Interviewer: A phenylalanine sits in a loop of our target, sphingolipid C4-hydroxylase sur2 from Mucoraceae, within a site otherwise built from strands and helices. We approach it with a 71-residue helical minibinder.

Target: MEDTVKQDLGALIKKYDEFIALKLKPSLKKELDERDLIFNSISEYQKLNTQIETIQDNKLGELKTMVDLGSQFFVQAHVPDTKYIYVNVGFGFHVQFTLDEAKKFIEKKVIHLQGLADKHTAEADKIRAHIKMALEAISEIIVNQQ

Starting design: DEYYRRLYKLGKAALARAKDLDQRIEVIFAIDDALRKYLELSAAGSSKEAFIELVRMFKEAIEAILERSSQ

Modelled complex:
Amino acid sequence: MEDTVKQDLGALIKKYDEFIALKLKPSLKKELDERDLIFNSISEYQKLNTQIETIQDNKLGELKTMVDLGSQFFVQAHVPDTKYIYVNVGFGFHVQFTLDEAKKFIEKKVIHLQGLADKHTAEADKIRAHIKMALEAISEIIVNQQ
Amino acid sequence: DEYYRRLYKLGKAALARAKDLDQRIEVIFAIDDALRKYLELSAAGSSKEAFIELVRMFKEAIEAILERSSQ
């Protein structure tokens, strides 16, 4: 009777350990890896936005620069931002945008991606709580055996 | 799978039909929603009927986006 109970408790501890190692920890890693991929995508879109702003600033600066060679008239021309870029909008789709259009798309896409990243963070937090509860259960079993 | 390829092809055609920035962005997000839903159904081992319904709903969403300029 007592030996059977000790064997049953040992088997229970082993089941908790296996559940943590084979289910919970891999699931946690999966959620964090998925979130990291989203963070990388957000970073890439933010870098693209900065590059677009640099291109726009340089075009405006170039158009406003004239060389003064004496009493000559200065002429300033405004060139609209009509250059196109291709943006990876997800799932292998590339869409052509003007520079202003791309910035508007990037703003909306970053907000959407942050929402997805937050969902992965919330799921990871739930898994961490389950791991903590399972570890506490093991600790209680071990302490109560002696 | 056949349904992923069909969604992709429909999405590409819809982007070509979009007339302004607002339609293009709406189509892009509709494509994203449909392909993410496809992946969820695939991971869950969903029935063929679920994928047929996904394609039907995606087509309806696209036509609603693109028809607003004809109203």
């Amino acid at each position: 009777m007592e030996d059977t109970v000790k064997q049953d408790l040992g088997a229970l501890i082993k089941k908790y350990d296996e559940f943590i190692a084979l289910k919970l920890k891999p699931s946690l890693k999966k959620e964090l890896d998925e979130r990291d991929l989203i963070f990388n995508s957000i970073s890439e879109y933010q870098k693209l936005n900065t590059q677009i702003e640099t291109i726009q600033d340089n075009k405006l600066g170039e158009l406003k620069t004239m060389v003064d060679l004496g009493s000559q008239f200065f002429v300033q021309a405004h060139v609209p931002d009509t250059k196109y870029i291709y943006v990876n909008v997800g799932f292998g789709f590339h869409v052509q945008f003007t520079l202003d259009e791309a910035k508007k798309f990037i703003e909306k896409k970053v907000i959407h991606l942050q929402g997805l990243a937050d969902k992965h963070t919330a799921e990871a937090d739930k898994i961490r709580a389950h791991i903590k509860m399972a570890l506490e259960a093991i600790s209680e079993i071990i302490v109560n055996q002696q | 799978d056949e349904y992923y390829r069909r969604l992709y092809k429909l999405g590409k055609a819809a982007l070509a039909r979009a007339k302004d920035l607002d339609q293009r962005i709406e189509v892009i997000f509709a494509i994203d929603d449909a392909l993410r839903k496809y992946l969820e159904l695939s991971a869950a081992g969903s029935s063929k009927e679920a994928f047929i319904e996904l394609v039907r709903m995606f087509k309806e969403a696209i036509e609603a986006i693109l028809e607003r300029s004809s109203q």

How do they meet?

Designer: That loop residue, the target's F91, lies against the binder's second helix, which also covers the target's F97, F105 and nearby lysines. The first helix reaches the target's F93. Every structure and outcome here is a computer prediction, with nothing measured.

Interviewer: The first trial edits the binder with L21R, F29Y and D32E. What happens?

Designer: It is predicted to impair binding greatly. Binder L21 lies against the target's F97, F29 against H112, and D32 pairs with K109. The edits add charge, a hydroxyl and length respectively, but the new complex is too uncertain to interpret.

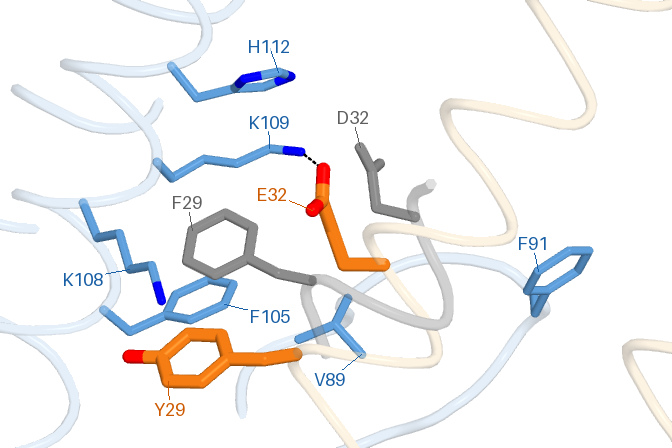
F29Y and D32E near the target's F91, K109 and H112, with old side chains gray, new ones orange and target residues blue. Only one of the repeated predictions is pictured each time, with dashes for its possible hydrogen bonds; the text counts only contacts that most of the models share.

Interviewer: What about G11Y, I25L, D32M and R36V?

Designer: Expect them to hurt badly. No reliable arrangement emerges. Methionine cannot keep D32's salt bridge, and leucine reshapes I25's contact with the target's F105 and K108; either might contribute.

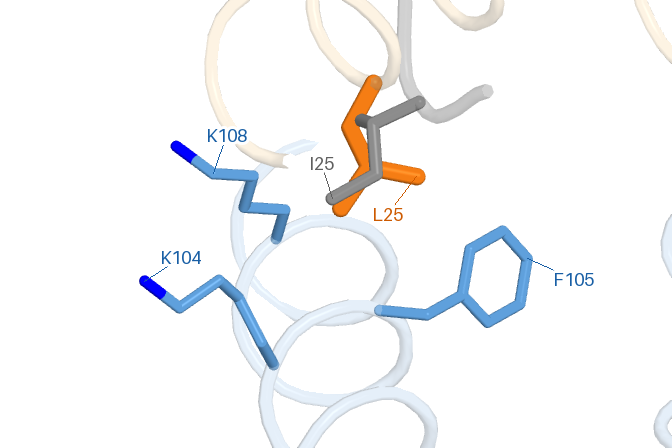
I25L beside the target's K104, F105 and K108.

Interviewer: Next come Y8H, R24L and L39I.

Designer: These are predicted to improve binding, and become the working design. Binder position 24 gives up a salt bridge to the target's E101 and a backbone hydrogen bond to Q96, resting instead on V95 and F97, a greasy surface that plausibly suits leucine. Histidine 8 keeps the target's F93 and adds a hydrogen bond to F91's backbone, while isoleucine 39 retains F91.

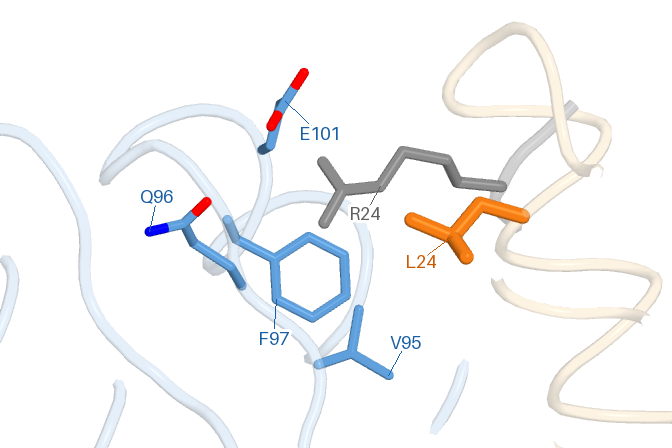
R24L with the target's V95, Q96, F97 and E101.

Interviewer: And Y4R with L21F?

Designer: The pair is expected to help, so both join the working design. Phenylalanine 21 meets the same target residues as leucine, F97, E101 and K104, perhaps covering them more fully with its ring. Arginine 4 gives up tyrosine's faint contact with the target's F91, and binder H8 loses its hydrogen bond.

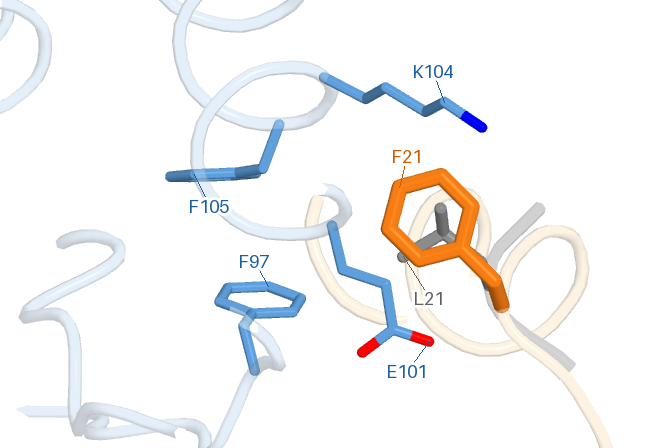
L21F among the target's F97, E101, K104 and F105.

Interviewer: How do R36Y, E40S and F58H fare?

Designer: They are predicted to impair binding severely, leaving no trustworthy complex. Binder R36 touches the target's F91 and L116 beforehand, while E40 and F58 have no stable contact. Histidine at 58, in the third helix, might disturb the binder's own fold.

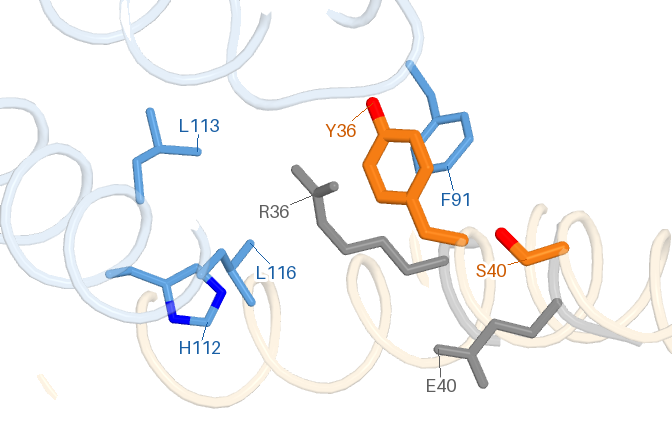
R36Y and E40S with the target's F91, H112, L113 and L116.

Interviewer: Suppose we take K12L and I39L.

Designer: Predicted binding is essentially unchanged, so neither is kept. Leucine 12 sits more firmly on the target's F93 than lysine does, and either nonpolar side chain at 39 reaches F91.

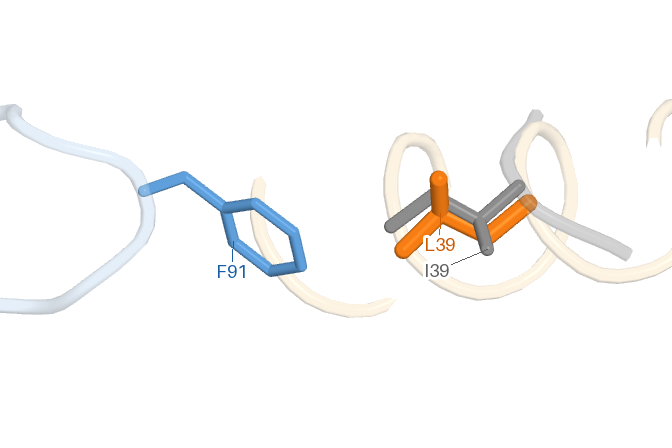
I39L next to the target's F91.

Interviewer: What comes of Y3F, H8F, F21L and S42K?

Designer: This set is expected to hurt considerably. Phenylalanine 8 adds the target's F91 to F93, leucine 21 keeps its neighbors, and positions 3 and 42 stay clear. Binder L15, I31 and D32 lose contacts while others form. Losing the ring at 21 may matter, but the contacts don't settle it.

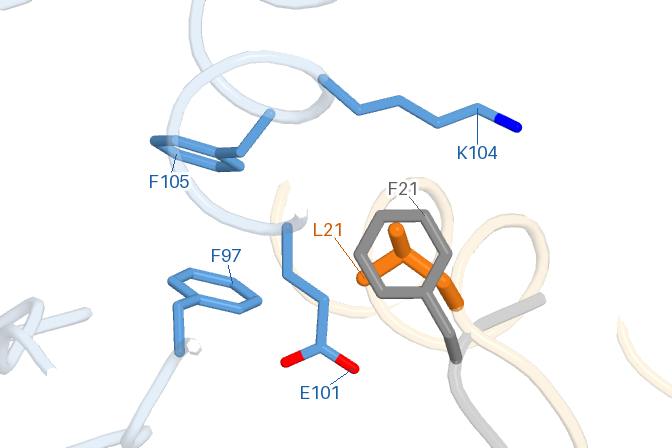
F21L facing the target's F97, E101, K104 and F105.

Interviewer: Now F21Y, D33E, R36H and I39R.

Designer: They are predicted to impair binding. Tyrosine 21 hydrogen-bonds to the target's backbone at E101 and F105 but leaves K104. Histidine 36 and arginine 39 both let go of the target's F91, and position 33 still only grazes H112. The new polar bonds may not repay the lost packing.

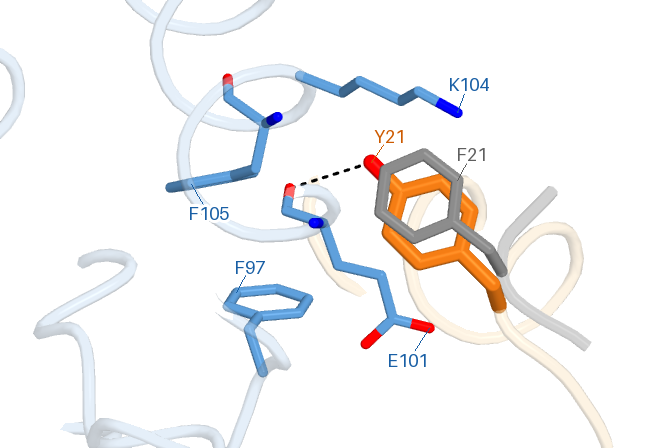
F21Y with the target's F97, E101, K104 and F105.

Interviewer: What do F21N and L24M do?

Designer: A large impairment of binding is predicted, with no dependable placement. Both original residues cover the target's F97. Small, polar asparagine and flexible methionine may make a poorer lid for that ring.

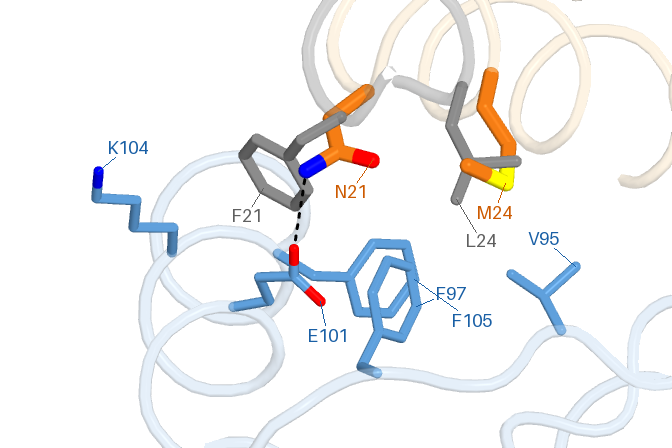
F21N and L24M around the target's V95, F97 and F105.

Interviewer: And H8Q with I39K?

Designer: They are expected to hurt a lot. Lysine 39 leaves the target's F91 for a salt bridge with E34, glutamine 8 only brushes F91 and F93, and binder R36 also loses F91. An exposed charge pair probably makes a poor substitute for covering aromatic rings.

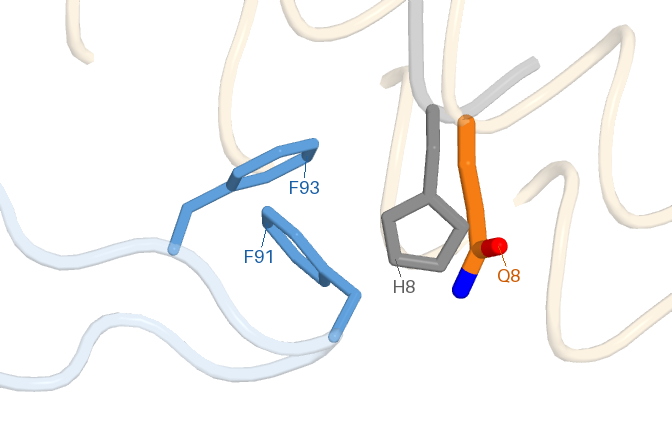
H8Q near the target's F91 and F93.

Interviewer: Then K12R and I28L?

Designer: Together they are predicted to impair binding sharply. Arginine 12 settles onto the target's F93. But where isoleucine 28 spans the target's V89, V95 and F105, leucine reaches only F105. Isoleucine branches closer to the backbone, and I infer that this shape fits better, though the edit isn't isolated.

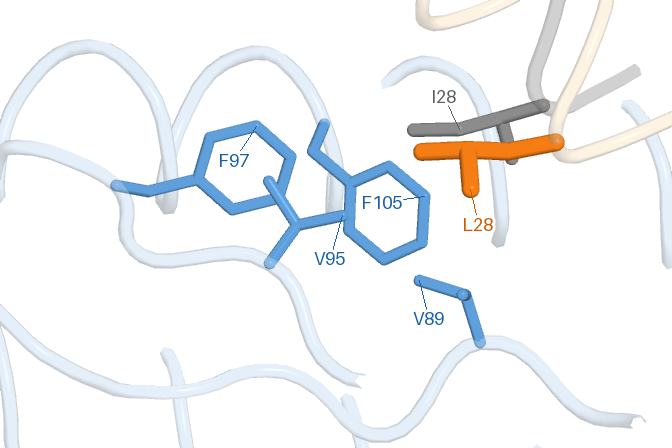
I28L among the target's V89, V95, F97 and F105.

Interviewer: What about D32F, D33N, L35F and I39F?

Designer: The prediction is that they impair binding heavily. Phenylalanine 32 spreads to the target's L113 and L116 but forfeits aspartate's salt bridge to K109 and hydrogen bond to H112. The rings at 35 and 39 keep the target's F91, 35 adds F93, and 33 remains marginal. Binder R36 loses F91, so crowding may compound the lost polar bonds.

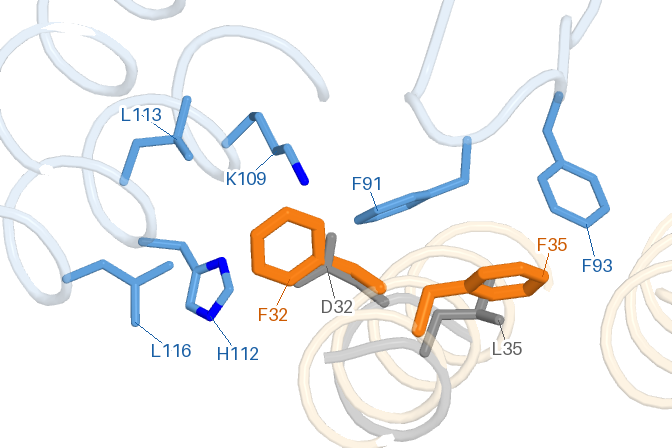
D32F and L35F with the target's F91, F93, K109 and H112.

Interviewer: Next are R6E, F29L, L35R and L66E.

Designer: These are expected to hurt severely, and the complex becomes uncertain. Leucine removes the ring lying along the target's K108, K109 and H112, and arginine puts charge where binder L35 meets the target's F91. Positions 6 and 66 have no steady part in the interface, though new charges could affect the fold.

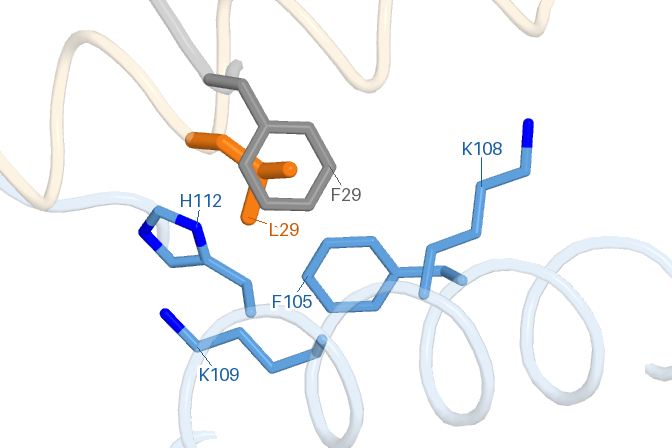
F29L beside the target's K108, K109 and H112.

Interviewer: How about K12Q, K37G and A44S?

Designer: Predicted binding holds about level, and the working design stays. Glutamine 12 gains closer contact with the target's F93, again without evident benefit. Positions 37 and 44 remain off the interface.

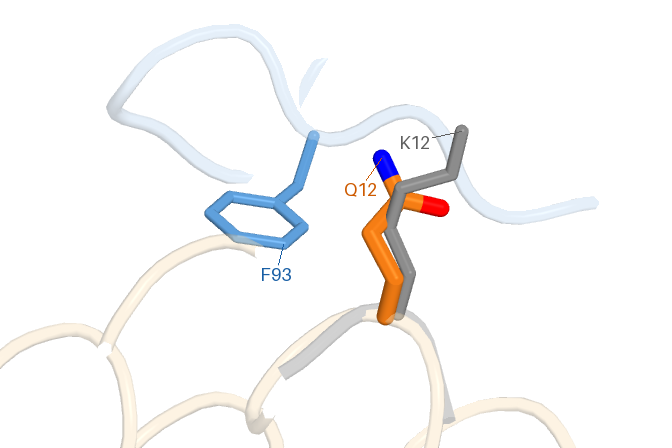
K12Q next to the target's F93.

Interviewer: And F21H, L24M, D32N and R36H?

Designer: They are predicted to impair binding greatly, with no credible complex to inspect. The edits alter both residues covering the target's F97, remove the charge paired with K109, and shorten the side chain reaching F91 and L116. Any could contribute.

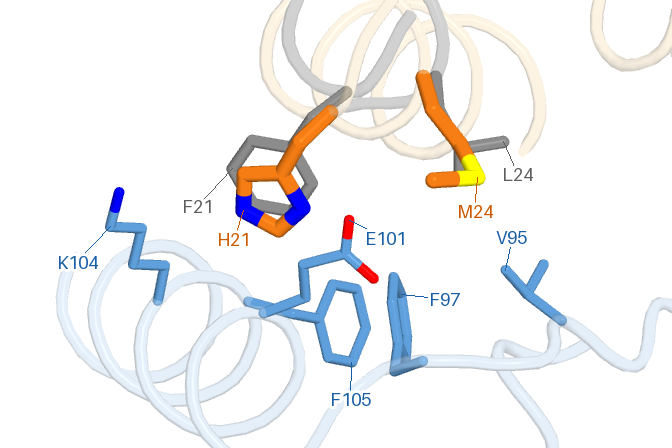
F21H and L24M around the target's V95, F97 and F105.

Interviewer: What follows from H8F, F29Y and R36L?

Designer: They are expected to hurt substantially. Phenylalanine 8 keeps the target's F93. Tyrosine 29 hydrogen-bonds to the target's K108 backbone and keeps H112, but stops resting against K108 and K109. Leucine 36 keeps the target's F91 but loses L116, and binder I28 slips off V95. Thinner packing may be responsible.

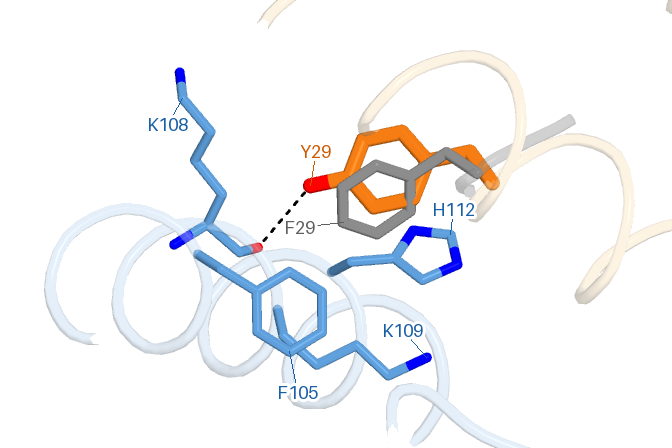
F29Y with the target's F105, K108, K109 and H112.

Interviewer: Now G11S, F29Y, R36Y and E40S.

Designer: This combination is predicted to improve binding and becomes the working design. Serine 11 meets the target's F91 and F93, where glycine hardly reaches. Tyrosine 29 lies against the target's K108 and H112 and hydrogen-bonds with both. Tyrosine 36 leaves the target's F91 for L116, K119 and H120, removing a positive charge near K109. Serine 40 makes no stable contact.

Binder R4 and L7 also gain the target's F91, although contacts with V95 disappear. Every edit but G11S has appeared in a losing set, so context seems important, and none earns the credit alone.

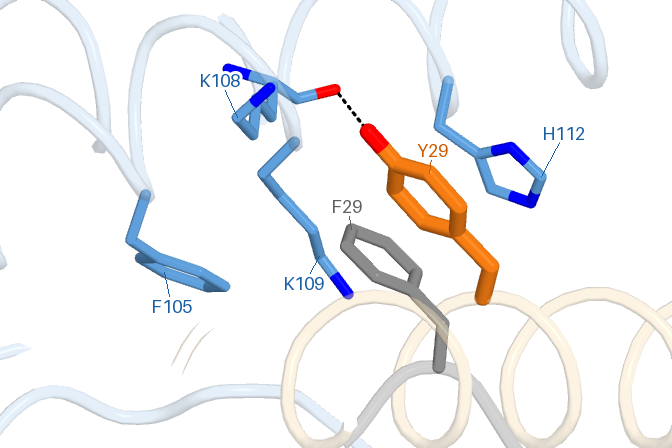
F29Y alongside the target's K108, K109 and H112.

Interviewer: What about L7R, L15I, F21M and Y36F?

Designer: They are expected to hurt badly, and no convincing arrangement remains. Arginine 7 brings charge toward the target's F91, isoleucine 15 changes the shape meeting F93, methionine 21 removes the ring at F97, and phenylalanine 36 drops the hydroxyl from the side chain near H120. Their effects can't be separated.

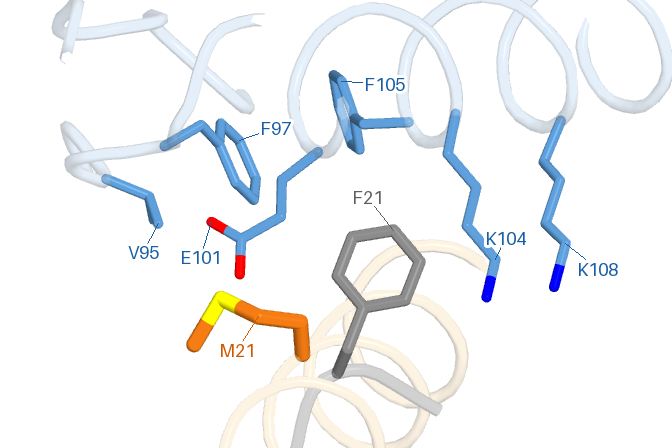
F21M among the target's F97, E101, K104, F105 and K108.

Interviewer: Which design comes out best?

Designer: The one carrying Y4R, Y8H, G11S, L21F, R24L, F29Y, R36Y, L39I and E40S. It is predicted to bind far better than the start, with a confidently modelled interface.

Final design: DEYRRRLHKLSKAALARAKDFDQLIEVIYAIDDALYKYISLSAAGSSKEAFIELVRMFKEAIEAILERSSQ

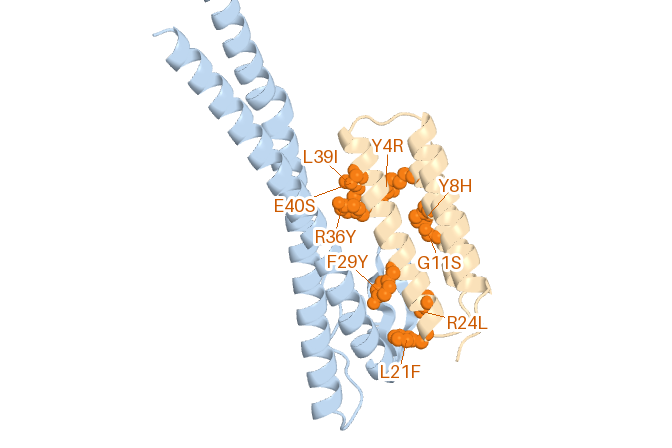
The whole final complex, with the target pale blue, the binder pale orange and side chains that differ from the start as orange spheres.

Interviewer: So what does this target want from a binder?

Designer: The predictions favor close, largely nonpolar cover for its phenylalanines. Binder L7, H8, S11, L15, I31 and L35 surround the target's F91 and F93. Phenylalanine at 21 and leucine at 24 cover the target's F97, while isoleucines at 25 and 28 meet F105.

Along the target's helix, they favor an aromatic ring at binder 29 and aspartate at 32 to pair with the target's K109. Tyrosines at 29 and 36 suit the best design, alongside serine at 11. Position 12 tolerates leucine or glutamine, and 39 takes leucine or isoleucine.

They disfavor sets that replace F21 or D32, swap I28 for leucine, or put positive charge at 35 or 39. Those warnings all come from combined edits, but they suggest that an extra salt bridge or bulkier side chain seldom repays disturbing a close fit.